Engineer: The target is the sugar lactone lactonase YvrE from Rhizobium, possibly just one domain of it.

Target sequence: MPRDHRFNDGKVSPERRLWGGTIDTSDHPSETAGLYKLDDNNLELVESGYENANGKAWSADGTIMYYADTARSTIWQYDYDPQSGKLSGKREFVTVDNGNPDGLCADDRKRVYAAISGGARIDVFEPDGQRIAVVALPVPNPKSCTFAPG

Starting minibinder: MKLVIVFPFQLDGRSQKGFLYVDDGRIVAEIDFSVPRDDDELEVGRLLVHVDDSIDDVPLRDGARYYLVDDDGERTEISEEEAEEALEELKRQ

Computed backbone of the complex, before any changes:
Amino acid sequence: MPRDHRFNDGKVSPERRLWGGTIDTSDHPSETAGLYKLDDNNLELVESGYENANGKAWSADGTIMYYADTARSTIWQYDYDPQSGKLSGKREFVTVDNGNPDGLCADDRKRVYAAISGGARIDVFEPDGQRIAVVALPVPNPKSCTFAPG
Amino acid sequence: MKLVIVFPFQLDGRSQKGFLYVDDGRIVAEIDFSVPRDDDELEVGRLLVHVDDSIDDVPLRDGARYYLVDDDGERTEISEEEAEEALEELKRQ
């Protein structure tokens, strides 16, 4: 991991692998921040080319991983193999406006909930990327969301 | 002492309630919501939202209700003016 990068977000996949992202904190940031996974004490760079490798979520069945590219205002999706922890089939899930996606979570119907920082809202998406709800918040900068127990 | 702001919002044409908890410079939102499940059925859920906002960004708004929660967990409803005073006090901490 480059010295100008720092770990900014970690999340455990459904099969209990730790995933994390980095951010380029240099004065002249390049797209060298990366998405990492920890596999048997080995930190593996899975994908680079980001300024801020941030929000991550998996579908409840563990077959899709979603990833928030905050700088590009895009949520990416990947096919995910929980047996190997491998990603494939990277494609755009959605691009958002009036803010940037940060933390994500997903329910058991593969709906994706995205905190839109600077947008004072949580966006809710169907698996095909259609936005079905906007939860307007009274504060402008939601950072993350998760389902509360009970 | 904590401040809780209960605010209304609309989701899918339905009136819903959110909660903004302000405690010792930290702000957390909790959202009770419903979304379509199947056919005519709704799924009810609760979303916990962490925010980067400072206490200076907390609005006082029409339709909100305000409560102070003491160290014993007892809630006392307060006026908007009292909530404004509570927010100013929290900013000094």

Analyst: All structures here are computed, so every effect on binding is a prediction, not a measurement.

Engineer: What does p.Glu43Ser do to the binder?

Analyst: It is predicted to be tolerated, with no real change in rank, and is not kept. Glu43, on the binder's fourth strand, forms a salt bridge with target Arg111 but also sits near the target's acidic Asp107 and Asp108. Serine gives up attraction and repulsion together, and the two may cancel.

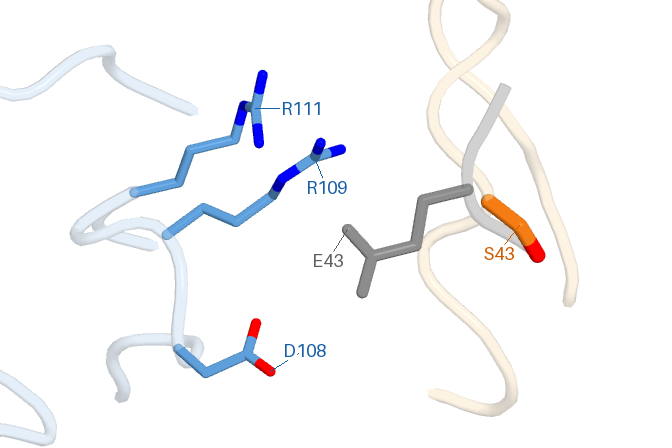
Binder p.Glu43Ser is shown near target Asp108, Arg109 and Arg111, with the old side chain gray, the new one orange and target residues blue. These views use one predicted model apiece and draw its polar contacts as dashes; only those that persist from model to model count as bonds in the text.

Engineer: And p.Val49Asn, along the same strand?

Analyst: It ranks far worse and is dropped. Val49 rests against target Ile122 and Pro142, whereas with asparagine the binder cannot be placed reliably. The likely cost is burying a polar amide on a hydrophobic patch that offers it little hydrogen bonding.

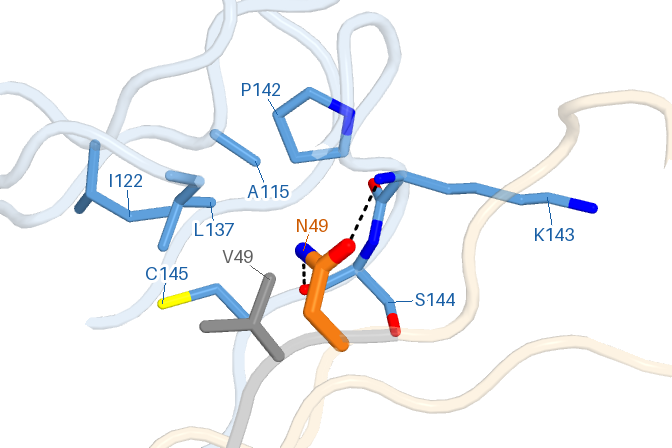
Binder p.Val49Asn is shown among target residues including Ile122, Leu137 and Pro142.

Engineer: What about p.Asp38Glu, on the third strand?

Analyst: The rank holds level, so the starting sequence remains the working design. Asp38 pairs with target Arg109, while the longer glutamate finds no lasting partner. That salt bridge seems to contribute little.

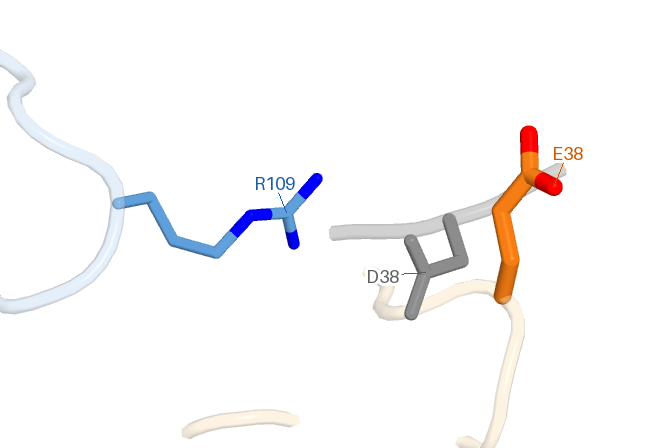
Binder p.Asp38Glu is shown with target Arg109.

Engineer: How does p.Leu47Ala + p.Leu48Met fare?

Analyst: The pair is predicted to be severely damaging, leaving no credible arrangement of the complex, and is discarded. On the binder's fourth strand, Leu47 lies against target Tyr113 and Phe147, and Leu48 makes a backbone hydrogen bond with target Thr146. Alanine would remove much of that hydrophobic packing, but neither mutation appears alone, so the blame cannot be assigned.

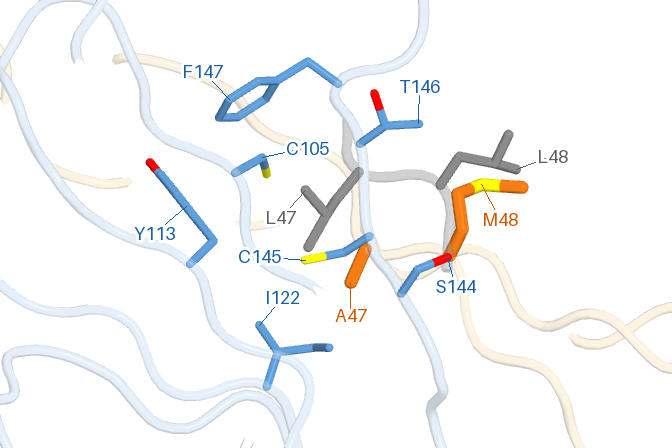
Binder p.Leu47Ala + p.Leu48Met is laid onto the earlier design's pose, near target Tyr113, Thr146 and Phe147.

Engineer: What happens next door, with p.Arg46Glu?

Analyst: This variant ranks far worse and is set aside. Arg46 leans on target Ala148 and pairs with its backbone; with glutamate, the binder's placement becomes uncertain. Glutamate has the same backbone groups, so the reversed charge is a suspect, although Arg46 shows no salt bridge to the target.

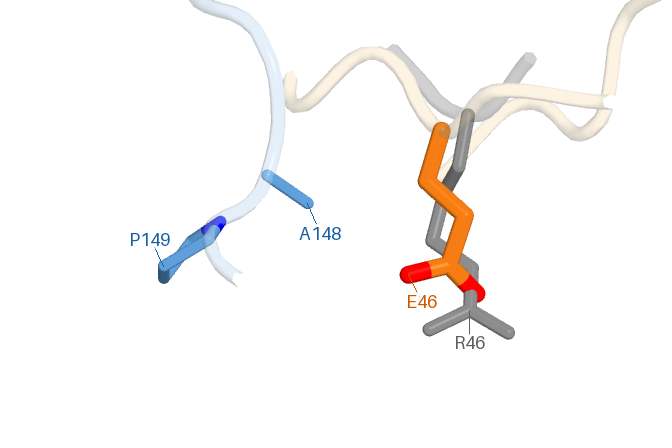
Binder p.Arg46Glu is shown beside target Ala148 and Pro149.

Engineer: And p.Asp38Glu + p.Asp53Asn?

Analyst: It ranks better and becomes the working design. Glu38 again lets go of target Arg109. In the loop after the binder's fourth strand, Asn53 keeps aspartate's packing on target Val139, Pro140 and Asn141 and its hydrogen bond to the Asn141 backbone, though another bond to that residue drops out. Binder Leu20 and Asp57 also reach this target loop. Since p.Asp38Glu alone is neutral, Asn53 probably supplies the gain, perhaps because an uncharged group is easier to shield from water.

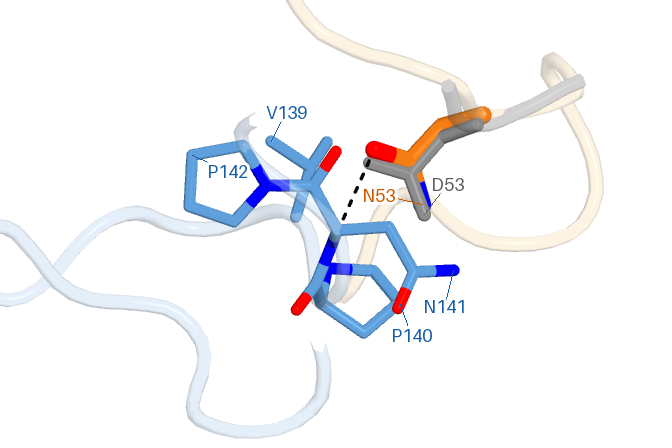
Binder p.Asp53Asn is shown with target Val139, Pro140, Asn141 and Pro142.

Engineer: What does p.Ala64Tyr do?

Analyst: It is predicted to be advantageous and is carried forward. Ala64, in a binder loop, has no consistent contact with the target, and tyrosine only grazes target Pro138. Elsewhere, binder Ile31 regains target Leu137, while binder Arg61 leaves Pro138. Aromatic rings often sit well against proline, but so faint a contact hardly explains the gain.

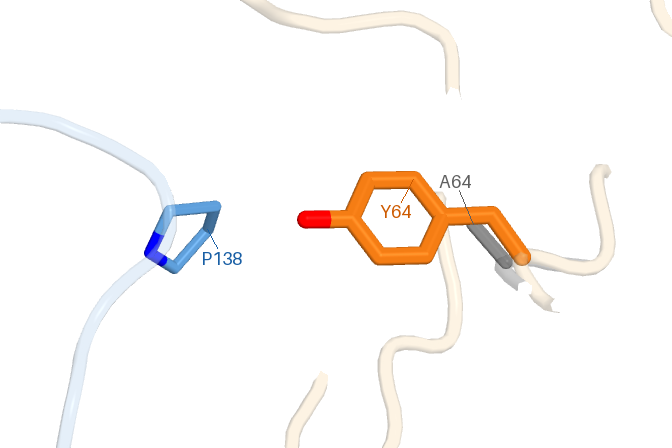
Binder p.Ala64Tyr is shown near target Pro138, with the old binder laid onto the new pose.

Engineer: How about p.Arg46Lys?

Analyst: The rank is essentially unchanged, and Arg46 stays. Lysine reproduces the packing and backbone pairing with target Ala148, suggesting that either long, positive side chain serves here.

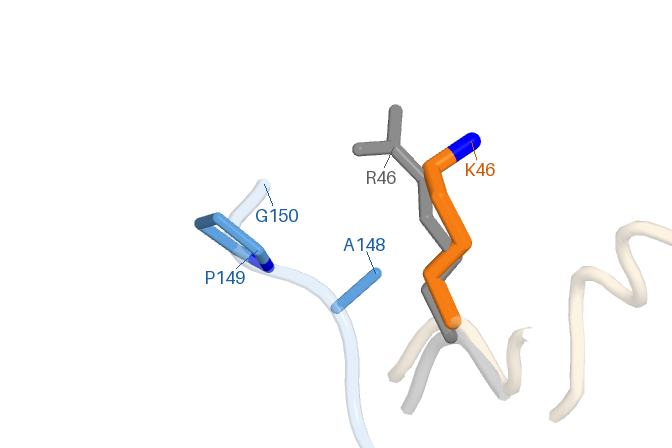
Binder p.Arg46Lys is shown beside target Ala148, Pro149 and Gly150.

Engineer: And p.Arg37Glu, on the third strand?

Analyst: It is predicted to be tolerated, without advantage, and is not adopted. Arg37 sits near the like charge of target Arg109, and glutamate turns that into a salt bridge. However, binder Glu43 loses its bridge to target Arg111, which may offset the benefit.

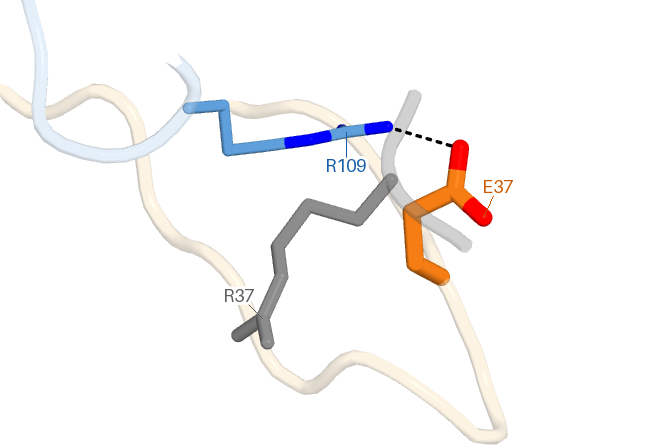
Binder p.Arg37Glu is shown near target Arg109, with the old binder laid onto the new pose.

Engineer: What comes of p.Val51Thr?

Analyst: The variant ranks better and takes over as the working design. At the end of the binder's fourth strand, threonine rests on target Val139 and Pro142 just as valine does. It keeps the branched shape that suits a strand and adds a hydroxyl, but no new contact accounts for the improvement.

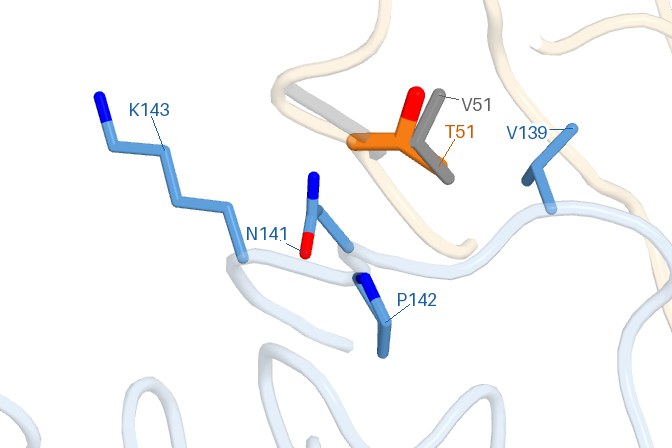
Binder p.Val51Thr is shown with target Val139, Asn141, Pro142 and Lys143.

Engineer: What about p.Arg37Lys?

Analyst: This one is predicted to be advantageous, and it stays. Where arginine holds its charge close to target Arg109, lysine only brushes that residue. Binder Phe33, Pro36 and Val49 gain packing on target Val135, Ile132 and Leu137, respectively, while binder Phe9 and Thr51 lose some. Glutamate also removes the repulsion without ranking better, so the rearranged packing may matter more than charge.

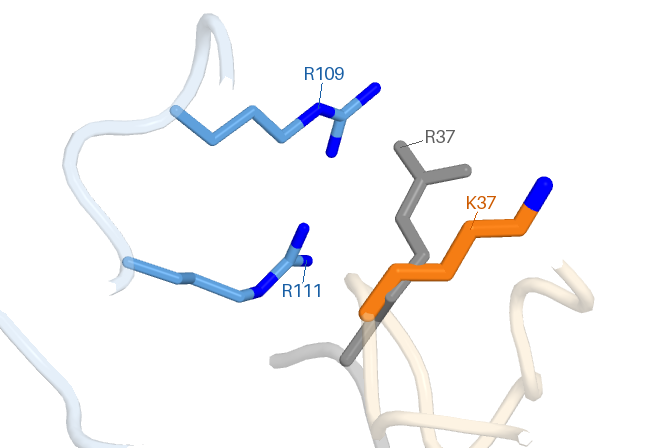
Binder p.Arg37Lys is shown with target Arg109 and Arg111.

Engineer: How does p.Asn53Asp + p.Arg61Glu compare?

Analyst: It ranks worse and is rejected. Asp53 matches asparagine's contacts with target Val139, Pro140 and Asn141, while Glu61, in a binder loop, loses arginine's marginal touch on target Pro138. Binder Val35 and Pro36 come off target Ile132. Both mutations make the binder more negative, and this variant cannot separate their effects.

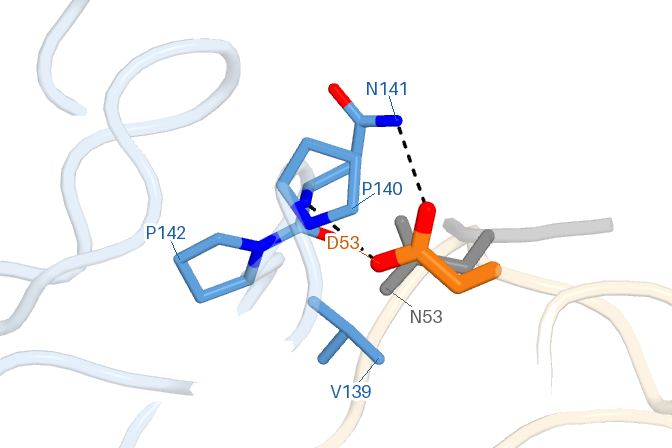
Binder p.Asn53Asp, from the double variant, is shown with target Val139, Pro140, Asn141 and Pro142.

Engineer: And p.Asn53Asp alone?

Analyst: That too ranks worse, so Asn53 remains. The packing and hydrogen bonds at this position are unchanged, although binder Pro36 leaves target Ile132 and binder Val49 leaves target Leu137. With the side chain's shape nearly identical, the negative charge is the likely liability.

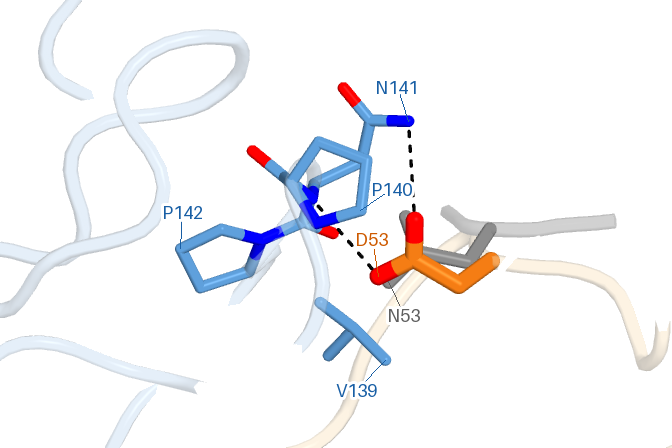
Binder p.Asn53Asp is shown against target Val139, Pro140, Asn141 and Pro142.

Engineer: What does p.Arg46Leu do?

Analyst: It is predicted to be damaging, and the working design keeps arginine. Leucine preserves the packing and backbone bond with target Ala148, though binder contacts with target Ile132 and Leu137 fall away. With lysine level, leucine worse and glutamate far worse, this position appears to favor positive charge, for reasons its direct contacts do not reveal.

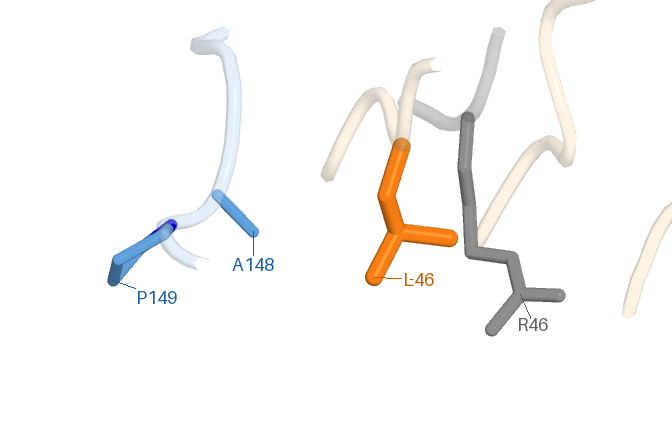
Binder p.Arg46Leu is shown beside target Ala148 and Pro149.

Engineer: And p.Tyr64Arg?

Analyst: The variant ranks worse, so tyrosine stays. Both side chains merely skim target Pro138, and packing elsewhere shifts in both directions. Tyrosine outranks alanine and arginine alike, perhaps because its ring supports the binder's own loop, but the contacts leave this open.

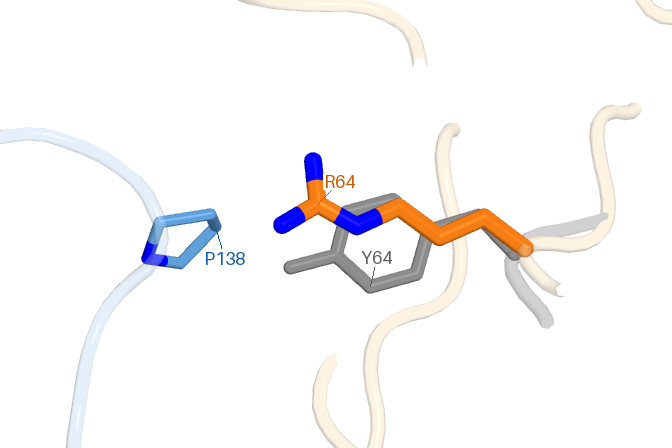
Binder p.Tyr64Arg is shown near target Pro138, with the old binder laid onto the new pose.

Engineer: What about p.Glu38Asp?

Analyst: It makes no appreciable difference to the rank, and Glu38 is retained. Neither acid holds on to the target in this background, which fits a position that contributes little.

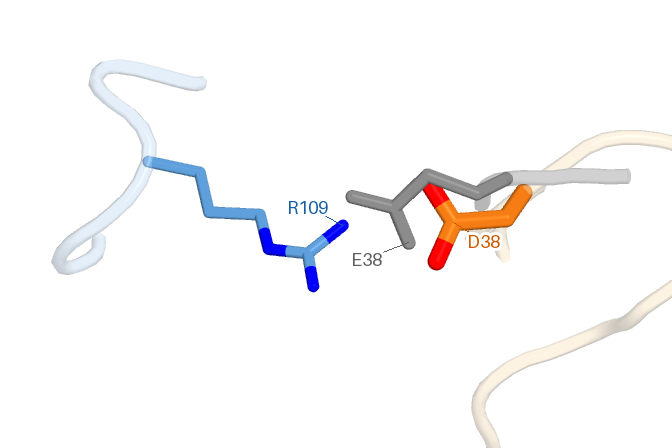
Binder p.Glu38Asp is shown with target Arg109.

Engineer: How does p.Pro36Gln + p.Thr51Val fare?

Analyst: The combination is predicted to be damaging and is not kept. Pro36, on the binder's third strand, lies against target Ile132 and hydrogen-bonds through its backbone to target Arg111; glutamine keeps neither contact. Val51 touches target Val139 as well as Pro142, but undoes an earlier favorable mutation. Either change could contribute.

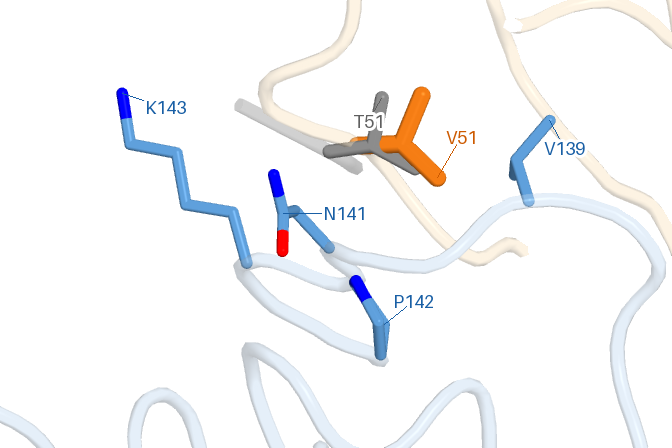
Binder p.Thr51Val is shown with target Val139, Asn141, Pro142 and Lys143.

Engineer: Which design comes out on top?

Analyst: The one carrying p.Arg37Lys + p.Asp38Glu + p.Val51Thr + p.Asp53Asn + p.Ala64Tyr. It ranks far better than the start, and its interface is modeled with confidence.

Final sequence: MKLVIVFPFQLDGRSQKGFLYVDDGRIVAEIDFSVPKEDDELEVGRLLVHTDNSIDDVPLRDGYRYYLVDDDGERTEISEEEAEEALEELKRQ

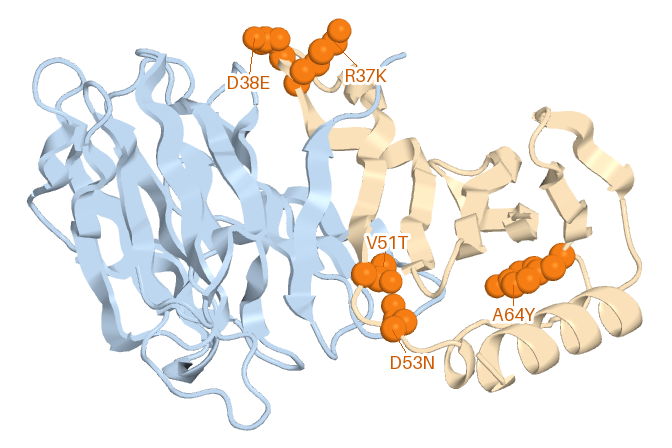
The final complex is shown with the target pale blue, the binder pale orange and the side chains that differ from the start as orange spheres.

Engineer: What does this target want from a binder?

Analyst: The predictions favor a strand that pairs with the target's backbone. Binder Arg46, Leu48, His50 and Asp52 make those hydrogen bonds along the target from Ala148 back to Asn141. Between them, hydrophobic side chains fill the interface: binder Leu47 on target Tyr113, Ile122, Cys145 and Phe147, and binder Val49 on target Ile122, Leu137 and Pro142. The binder's Ile31, Phe33, Val35 and Pro36 extend that packing across the target's Leu137, Val135, Val124 and Ile132.

Around this core, the models prefer arginine or lysine at binder position 46, threonine at 51, neutral asparagine at 53, lysine at 37 and tyrosine at 64. They disfavor a polar amide at 49, glutamate or leucine at 46, aspartate at 53 and arginine at 64. Leu47 and Pro36 are safest left alone, although each is changed only as part of a pair. Salt bridges to target Arg109 and Arg111 look like a low priority, since variants that make or break them can rank just the same.